# A helical minibinder against a Rickettsia synthase, edit by edit

The target was phosphoribosylaminoimidazole-succinocarboxamide synthase from Rickettsia bellii: MKKKLYEGSSKTLYSSEEEFLLVMAFSDKATLENGEIIDVSGKGVLNNNISSFVMNKLEMIGIENHFIEKLNMREQLIQYVEMFPLQVVVSSVACGRFVKEFGMDEGFVFDKPIIDFKVKSREFKYPIVNEHQILNFGWLTKDEINTVKKQALRIYDFLSGLFIGIGIRLVECNLEFGRVFTGEESLVMLTDEISPDTCKLWHINSNERLGFELLEKDPAKAYESYKLIADRLKEK

The starting design was a 65-residue minibinder: MRNRKILKLMVVLIRFYGLQEEFPDVIEEYRAAVASDDDDDPDETWAGVMERYRQVLEAIERVRQ

In silico complex, binder last:
């Protein structure tokens, strides 16, 4: 019997018939920066397809993740993971807060990607925390932090190559992780989704924004960019 | 690929609950699958692998009681 366990802005988690397996359902909802919720018809189907494809590829290169199988157009089977209360943000190109808070020129390419840890709290507006804080709050062990950092960079490098191959520059991605205990130690696992909802994606030649950055200004054009990405990834 | 992920999950659960002696075949099957690095190996149906998964869950329930 499927029970709703959690309802987020664009996804809902349900229990499945089997313990330790969950169903993640993708909706068409998107929450804009001002808190407004819009419906972008078909977005959930595209994100489910894109994330399923990407998670499979990541597993093949040794990135443990929660994805098991796509069940239908909007749902996928995932394994249960004890979630870290963090977003892991990896950035390679200056935009947004780097411009606003540090005065960098938009489009400046970092020598190496920057990893930021943010607390997953809408109430506190996703504040940045450092590794010392994470350790002393007891959220992750030192080994878990090191694994997250290593995996985040490997994921970012893979995704950058994947997107360049379809004419798109990866500018930033938001990753989520958790743990699964295997007796005496824990296994770090990538969770959530990887899609145009979780990555800043720019057209390689023009730097035209794609994906979620278009949602507020032009939802129809945003949808077309999700479809373009899905179609191009399918060809690979 | 989905069958191998369920096999992996079974191994995780077996190790966590100390059930290795009840499911030595699952442990060996996973070890062999990792060594081959070939996702095309299992001919086992999804229904079959899920039945085995359910057996692992039943064993966990006995340990919990």
């Amino acid at each position: 019997m499927k029970k709703k366990l959690y309802e987020g802005s664009s996804k809902t988690l349900y229990s499945s018939e089997e313990e330790f397996l969950l169903v993640m359902a993708f909706s068409d909802k998107a929450t804009l920066e001002n808190g407004e919720i819009i419906d972008v018809s078909g977005k959930g189907v595209l994100n489910n397809n894109i994330s399923s494809f990407v998670m499979n590829k990541l597993e093949m290169i040794g990135i443990e993740n929660h994805f098991i199988e796509k069940l239908n157009m909007r749902e996928q089977l995932i394994q249960y993971v004890e979630m870290f209360p963090l977003q892991v943000v990896v950035s390679s190109v200056a935009c947004g807060r780097f411009v606003k808070e540090f005065g960098m020129d938009e489009g400046f390419v970092f020598d190496k990607p920057i990893i930021d840890f943010k607390v997953k709290s809408r109430e506190f507006k996703y504040p940045i925390v450092n590794e010392h804080q994470i350790l002393n709050f007891g959220w992750l062990t030192k080994d878990e932090i090191n694994t997250v950092k290593k995996q985040a960079l490997r994921i970012y490098d893979f995704l950058s190559g994947l997107f360049i191959g379809i004419g798109i520059r990866l500018v930033e991605c938001n990753l989520e992780f958790g743990r699964v205990f295997t007796g005496e130690e824990s296994l770090v696992m990538l969770t959530d989704e990887i899609s145009p909802d979780t990555c800043k994606l720019w057209h390689i030649n023009s730097n035209e924004r794609l994906g979620f950055e278009l949602l507020e200004k032009d939802p129809a054009k945003a949808y077309e960019s999700y479809k373009l990405i899905a179609d191009r990834l399918k060809e690979k | 690929m989905r069958n191998r992920k369920i096999l992996k999950l079974m191994v995780v659960l077996i190790r966590f609950y100390g059930l290795q002696e009840e499911f030595p075949d699952v442990i060996e099957e996973y070890r062999a699958a990792v060594a081959s690095d070939d996702d095309d190996d299992p001919d086992e149906t999804w229904a079959g692998v899920m039945e085995r998964y359910r057996q692992v869950l039943e064993a966990i329930e006995r340990v919990r009681q």

The site combined a hydrophobic patch (target F20, L21, I68 and L77) with acidic surroundings. Binder helix 1 ran from target E59, E64 and E69, across the patch, to the strand carrying target V180, F181 and T182. Binder helix 3 lay along the target loop of E18, E19 and F20.

All structures here were modelled, and every verdict on binding is a prediction drawn from them, with nothing measured. Each mutant was made from the running best and compared with it. Edits always name binder residues.

## The two contact helices

The first mutant combined M1Y and W46Y. Binder M1 had rested against target E59 and M60, and binder W46, on helix 3, against target L77. With these edits, predicted binding came out far weaker than for the starting design. No reliable placement of the binder emerged, so there were no new contacts to read and no way to divide the blame.

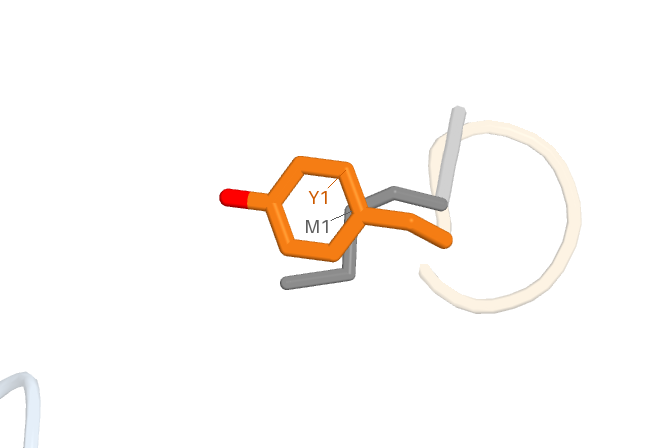
M1Y is shown with the old binder laid onto the new pose, the old side chain gray and the new one orange; target residues, blue in these close-ups, are too distant to be drawn here. Here and below, any dashes link polar atoms that lie close in one sampled model; the text follows the consensus of the predictions, so the two can differ.

R2L came with D39F. Binder R2 had formed a salt bridge with target E69, while D39 sat in a binder loop with no lasting target contact. Our model estimated that the pair greatly diminished binding. The binder took a different pose, in which neither new residue held on to the target. Losing the charge pair is a plausible cause, though R2L was never tested alone.

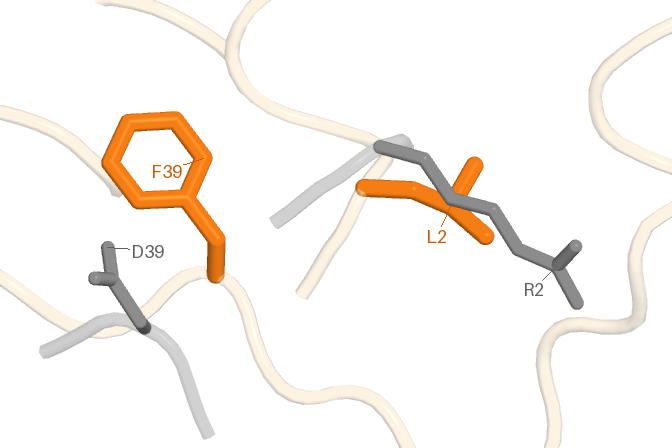
R2L and D39F are shown with the old binder laid onto the new pose and no target residue near enough to draw.

F16Q replaced a helix 1 phenylalanine that had leaned on target F181. The model's output was improved binding, and this mutant became the running best. Binder Q16 only grazed target F181 and G183. Elsewhere, binder M1 and K5 picked up target N56, while K5 lost its salt bridge to target E59. A flexible polar side chain may suit this edge of the site better than a bulky ring.

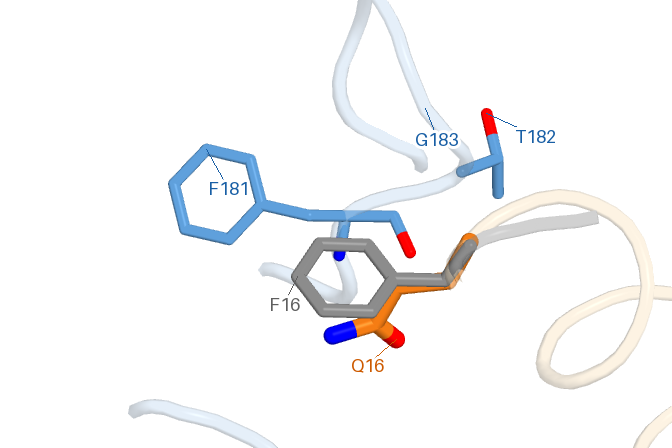
F16Q is shown beside target F181, T182 and G183.

R54Y and L57R both fell on helix 3, where R54 had made a salt bridge with target E18 and L57 had lain against target E19 and F20. According to the prediction, the edits made the binder much worse at holding the target. The pose changed: binder R57 now paired with target E18, and binder Y54 found no steady partner. Offering the acidic loop an arginine from another position apparently could not preserve the arrangement.

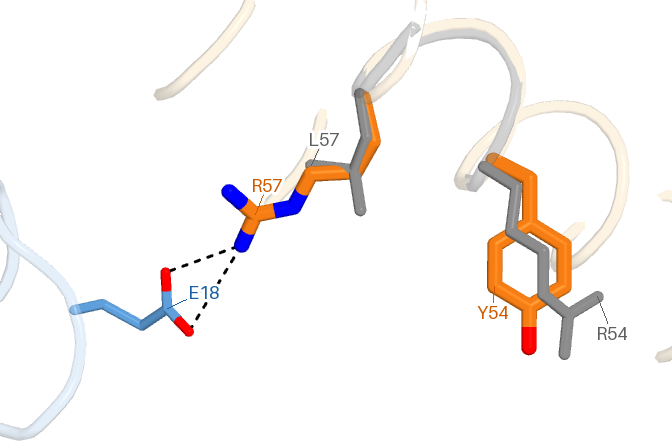
L57R and R54Y are shown with target E18, the old binder laid onto the new pose.

## Along helix 1

K5W was paired with V12Y. Binder K5 had touched target E59, F67 and I68, with hydrogen bonds to target N56 and the backbone of F67; binder V12 had touched target T182. With both edits, computed binding came out far weaker than for the running best. The model could not settle on a pose. The large rings may have crowded this face of the helix, and tryptophan lacks lysine's charged tip, but the effects could not be separated.

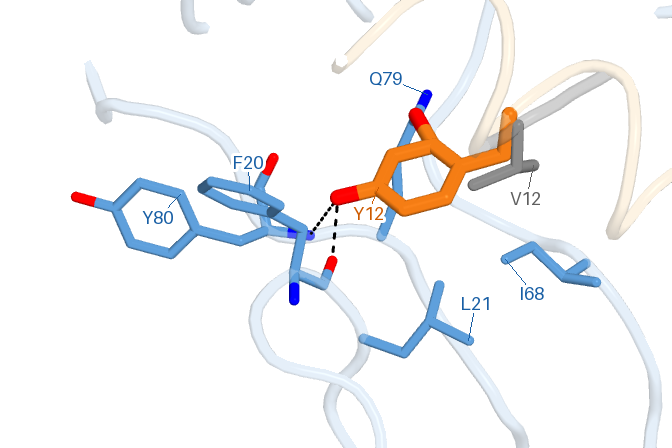
V12Y is shown with target F20, L21, I68, Q79 and Y80, the old binder laid onto the new pose.

The next mutant carried R2K and R15S. Binder R2 had paired with target E69, and binder R15 had only brushed target T182 and G183. Our model estimated that binding was essentially unchanged, and the edits were not kept. Binder K2 preserved the salt bridge, while S15 hydrogen-bonded to the backbone of target T182. Either positive residue therefore seemed serviceable at position 2.

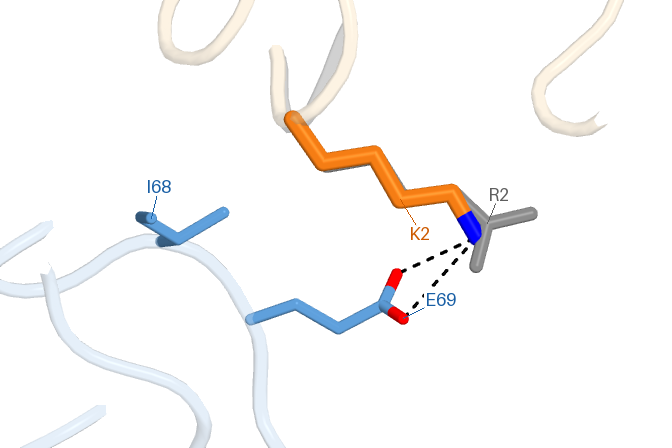
R2K is shown beside target I68 and E69.

M10S altered a helix 1 residue that had made no consistent contact with the target. The model returned impaired binding. Serine made no such contact either, but its neighbours shifted: binder L9 left target L21, and binder K5 traded target N56 for bonds to E59 and N65. Methionine favors helices more than serine does and may have supported the binder's fold, though the contacts alone did not explain the loss.

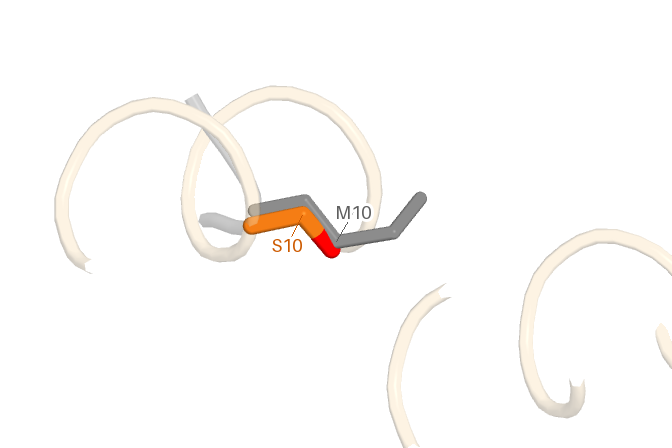
M10S is shown with no target residue close enough to draw.

Q16Y came with G48A. Binder Q16 had lightly touched target F181 and G183, whereas G48 on helix 3 had no regular target partner. The prediction was that the pair made the binder worse at holding the target. Binder Y16 settled against target F181 and T182, and A48 stayed out of the interface. Although G48A may have contributed, the result agreed with F16Q: closer packing by a ring at position 16 did not appear to help.

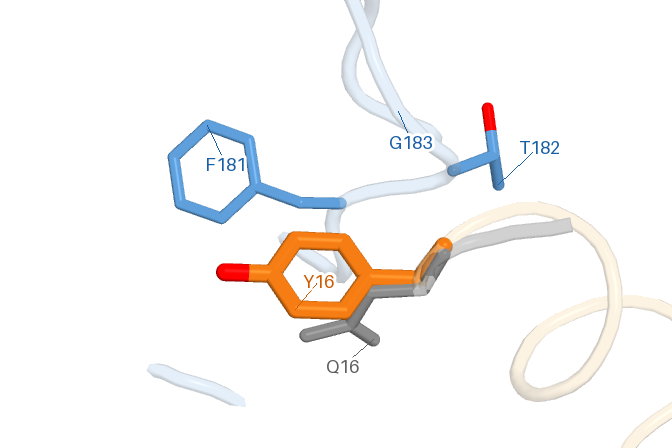
Q16Y is shown beside target F181, T182 and G183.

## Helix 3 and the acidic loop

M1L and L57Y changed opposite ends of the interface. Binder M1 had contacted target N56, E59 and M60, and binder L57 had contacted target E19 and F20. With these edits, predicted binding fell far below that of the running best. Binder L1 no longer reached target M60. Binder Y57 gained a hydrogen bond to target E19, but nearby Y53 lost its hold on target L21 and the E19 backbone. Either disturbance could have been responsible.

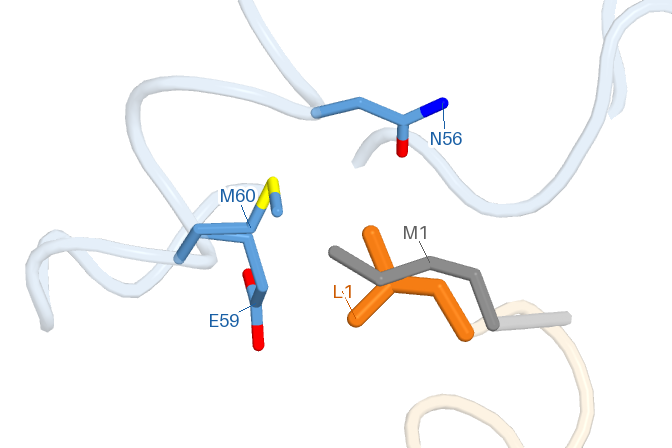
M1L is shown beside target N56, E59 and M60.

V12N and L57E replaced the binder valine against target T182 and the binder leucine against target E19 and F20. Our model estimated that they boosted binding slightly, and both joined F16Q in the running best. Binder N12 still touched target T182. Binder E57 lay along target E18, E19 and F20 and hydrogen-bonded to the backbone of the latter two, while binder Y53 moved its hydrogen bond to the backbone of target F20.

A glutamate beside an acidic loop may look unpromising, but backbone NH groups can donate hydrogen bonds to a carboxylate even when their own side chains are negative. That may explain the small gain, although this mutant did not isolate either edit.

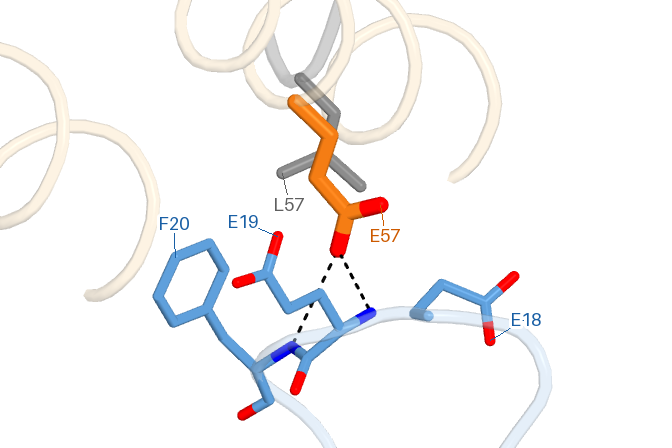
L57E is shown beside target E18, E19 and F20.

E21D was made with Y53F. Binder E21 had sat in a loop without a steady target contact; binder Y53 had touched target E18 and bonded to the backbone of target F20. The model's output was impaired binding. Binder F53 nestled against target E18, F20 and L21 but lacked the hydroxyl for that bond, and binder D21 stayed unengaged. The missing hydroxyl seemed the likelier cause, though the edits were not separated.

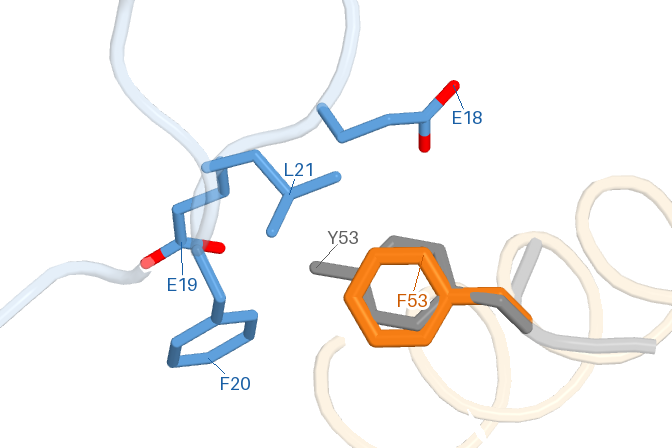
Y53F is shown beside target E18, E19, F20 and L21.

A33Y accompanied E61R. Binder A33, on helix 2, had no lasting target contact, while binder E61 had placed its negative charge near target E19. According to the prediction, the edits made the binder better at holding the target, and both entered the running best. Binder Y33 stayed out of the interface, and R61 only skimmed target E19. Binder K5 regained its salt bridge to target E59, and binder N12 gained a hydrogen bond to target T182. Relief of charge repulsion is a reasonable inference, but an indirect effect of A33Y remained possible.

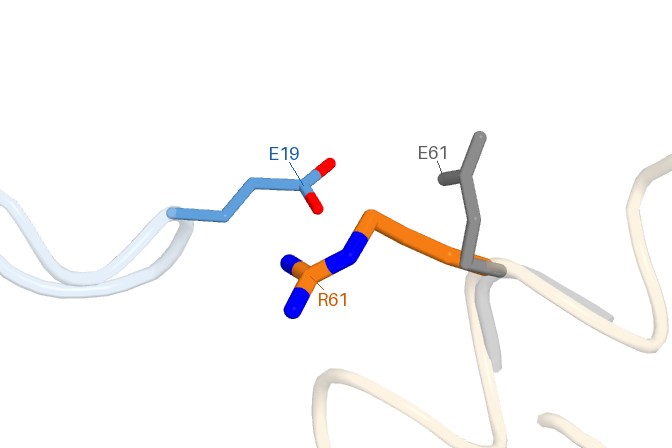
E61R is shown beside target E19.

## The strand edge and helix 2

N12H came with E58R. Binder N12 had touched and hydrogen-bonded to target T182, and binder E58 had no stable target partner. With these edits, modelled binding came out about equal to the running best, which stayed in place. Binder H12 kept the packing without the hydrogen bond, and R58 found no partner, suggesting that this bond was dispensable.

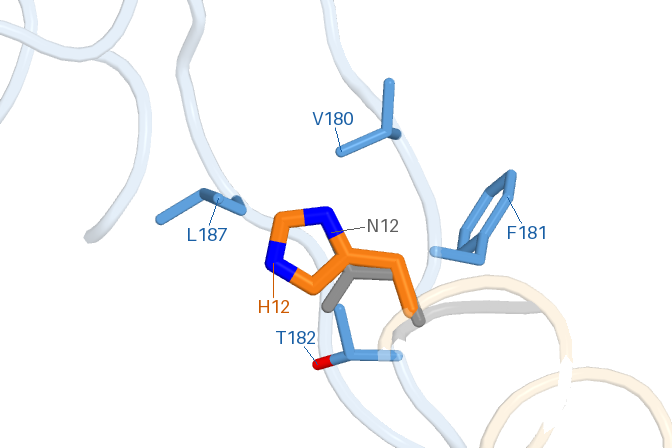
N12H is shown beside target V180, F181, T182 and L187.

E29L changed a helix 2 residue outside the interface. Our model estimated that it did not appreciably change binding, so it was not carried forward. The leucine also stayed clear of the target. Binder N12 lost its hydrogen bond to target T182 and binder R15 its packing there, again hinting that those contacts mattered little.

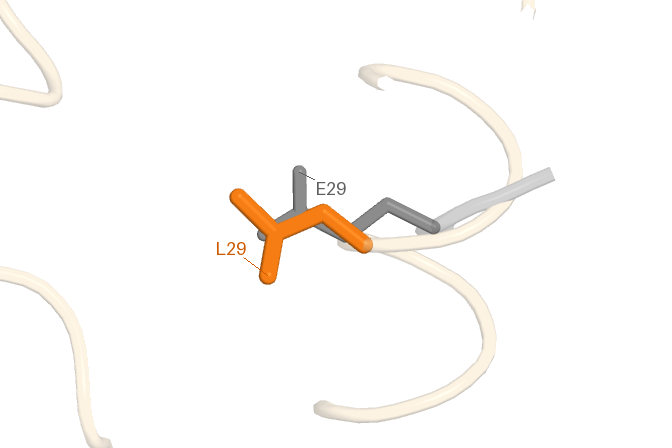
E29L is shown with no target residue near enough to draw.

E28D shortened the neighbouring binder glutamate, which likewise had no steady hold on the target. The model reported essentially unaltered binding, and the running best stood. Binder D28 remained unengaged; the bond from binder N12 to target T182 disappeared, and a backbone hydrogen bond joined binder R15 to target G183. Keeping the same charge away from the interface probably disturbed little.

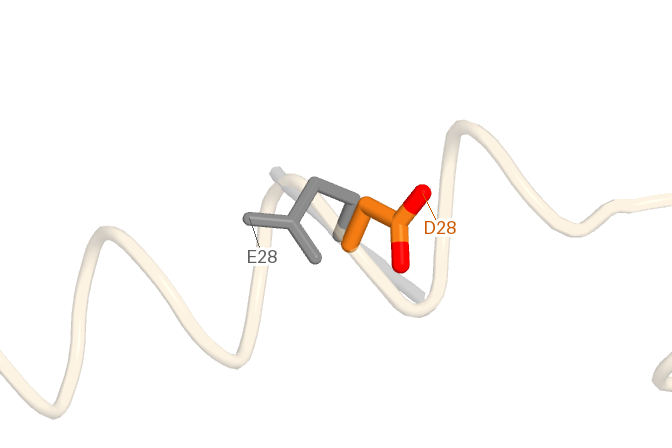
E28D is shown with no target residue within drawing range.

## The hydrophobic patch and the loop backbone

I6L was combined with E57L. Binder I6 had rested on target L21 and I68, and binder E57 had bonded to the backbone of target E19 and F20. According to the prediction, the pair left the binder worse at holding the target. Binder L6 kept target L21 but lost I68, and binder L57 touched the loop without hydrogen-bonding to it. Both losses could have contributed.

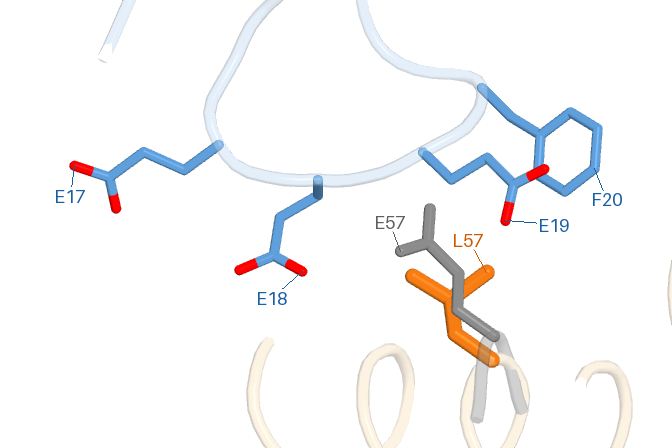
E57L is shown beside target E17, E18, E19 and F20.

E57S changed only that binder glutamate, which had lain along target E18, E19 and F20. With serine there, predicted binding came out weaker than for the running best. Binder S57 scarcely reached target E19 and F20, and the backbone bonds were gone. Packing on target L21 and I68 also loosened, although binder R61 gained a salt bridge to target E19. This single edit supported the idea that position 57 needed both reach and a good hydrogen-bond acceptor.

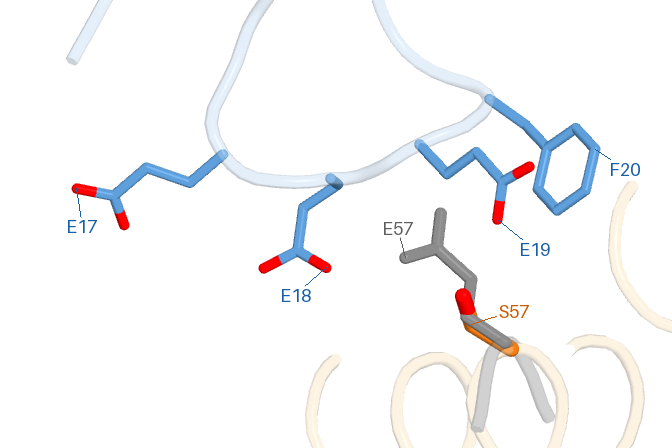
E57S is shown beside target E17, E18, E19 and F20.

## The whole interface

The overall best design carried V12N, F16Q, A33Y, L57E and E61R. Its interface was modelled with confidence, and it was predicted to bind far better than the start.

Its sequence was: MRNRKILKLMVNLIRQYGLQEEFPDVIEEYRAYVASDDDDDPDETWAGVMERYRQVEEAIRRVRQ

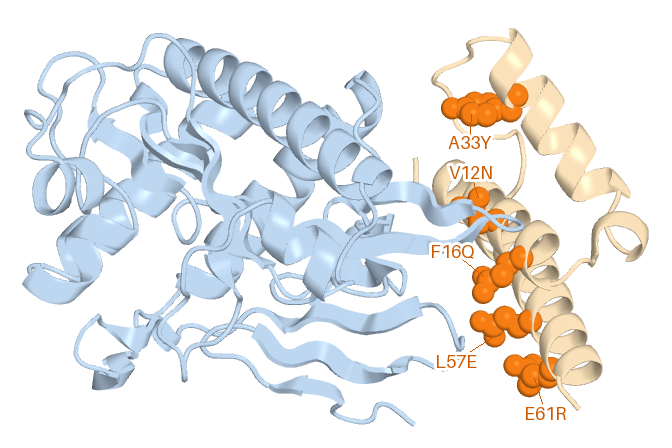
The final complex is shown with the target pale blue, the binder pale orange and the side chains that differ from the start as orange spheres.

On helix 1, the predictions favored positive residues facing the target's acids: arginine or lysine at 2 for target E69, and lysine at 5 for target E59 and the nearby backbone. The best design also kept binder M1, I6 and W46 against target M60, I68 and L77 respectively, though these positions, like 2 and 5, were edited only in pairs. Binder K8 paired with target E64, and binder L9 and L13 covered target L21 and F20; these were never varied.

At the acidic loop, the predictions favored side chains that could bond to the target backbone, tyrosine at 53 and glutamate at 57, alongside arginines at 54, 61 and the untested 64. They disfavored rings in place of glutamine at 16, serine at 10 or 57, and mutants that put bulky aromatics at 5 and 12 together or removed the positive charge at 2 or 54.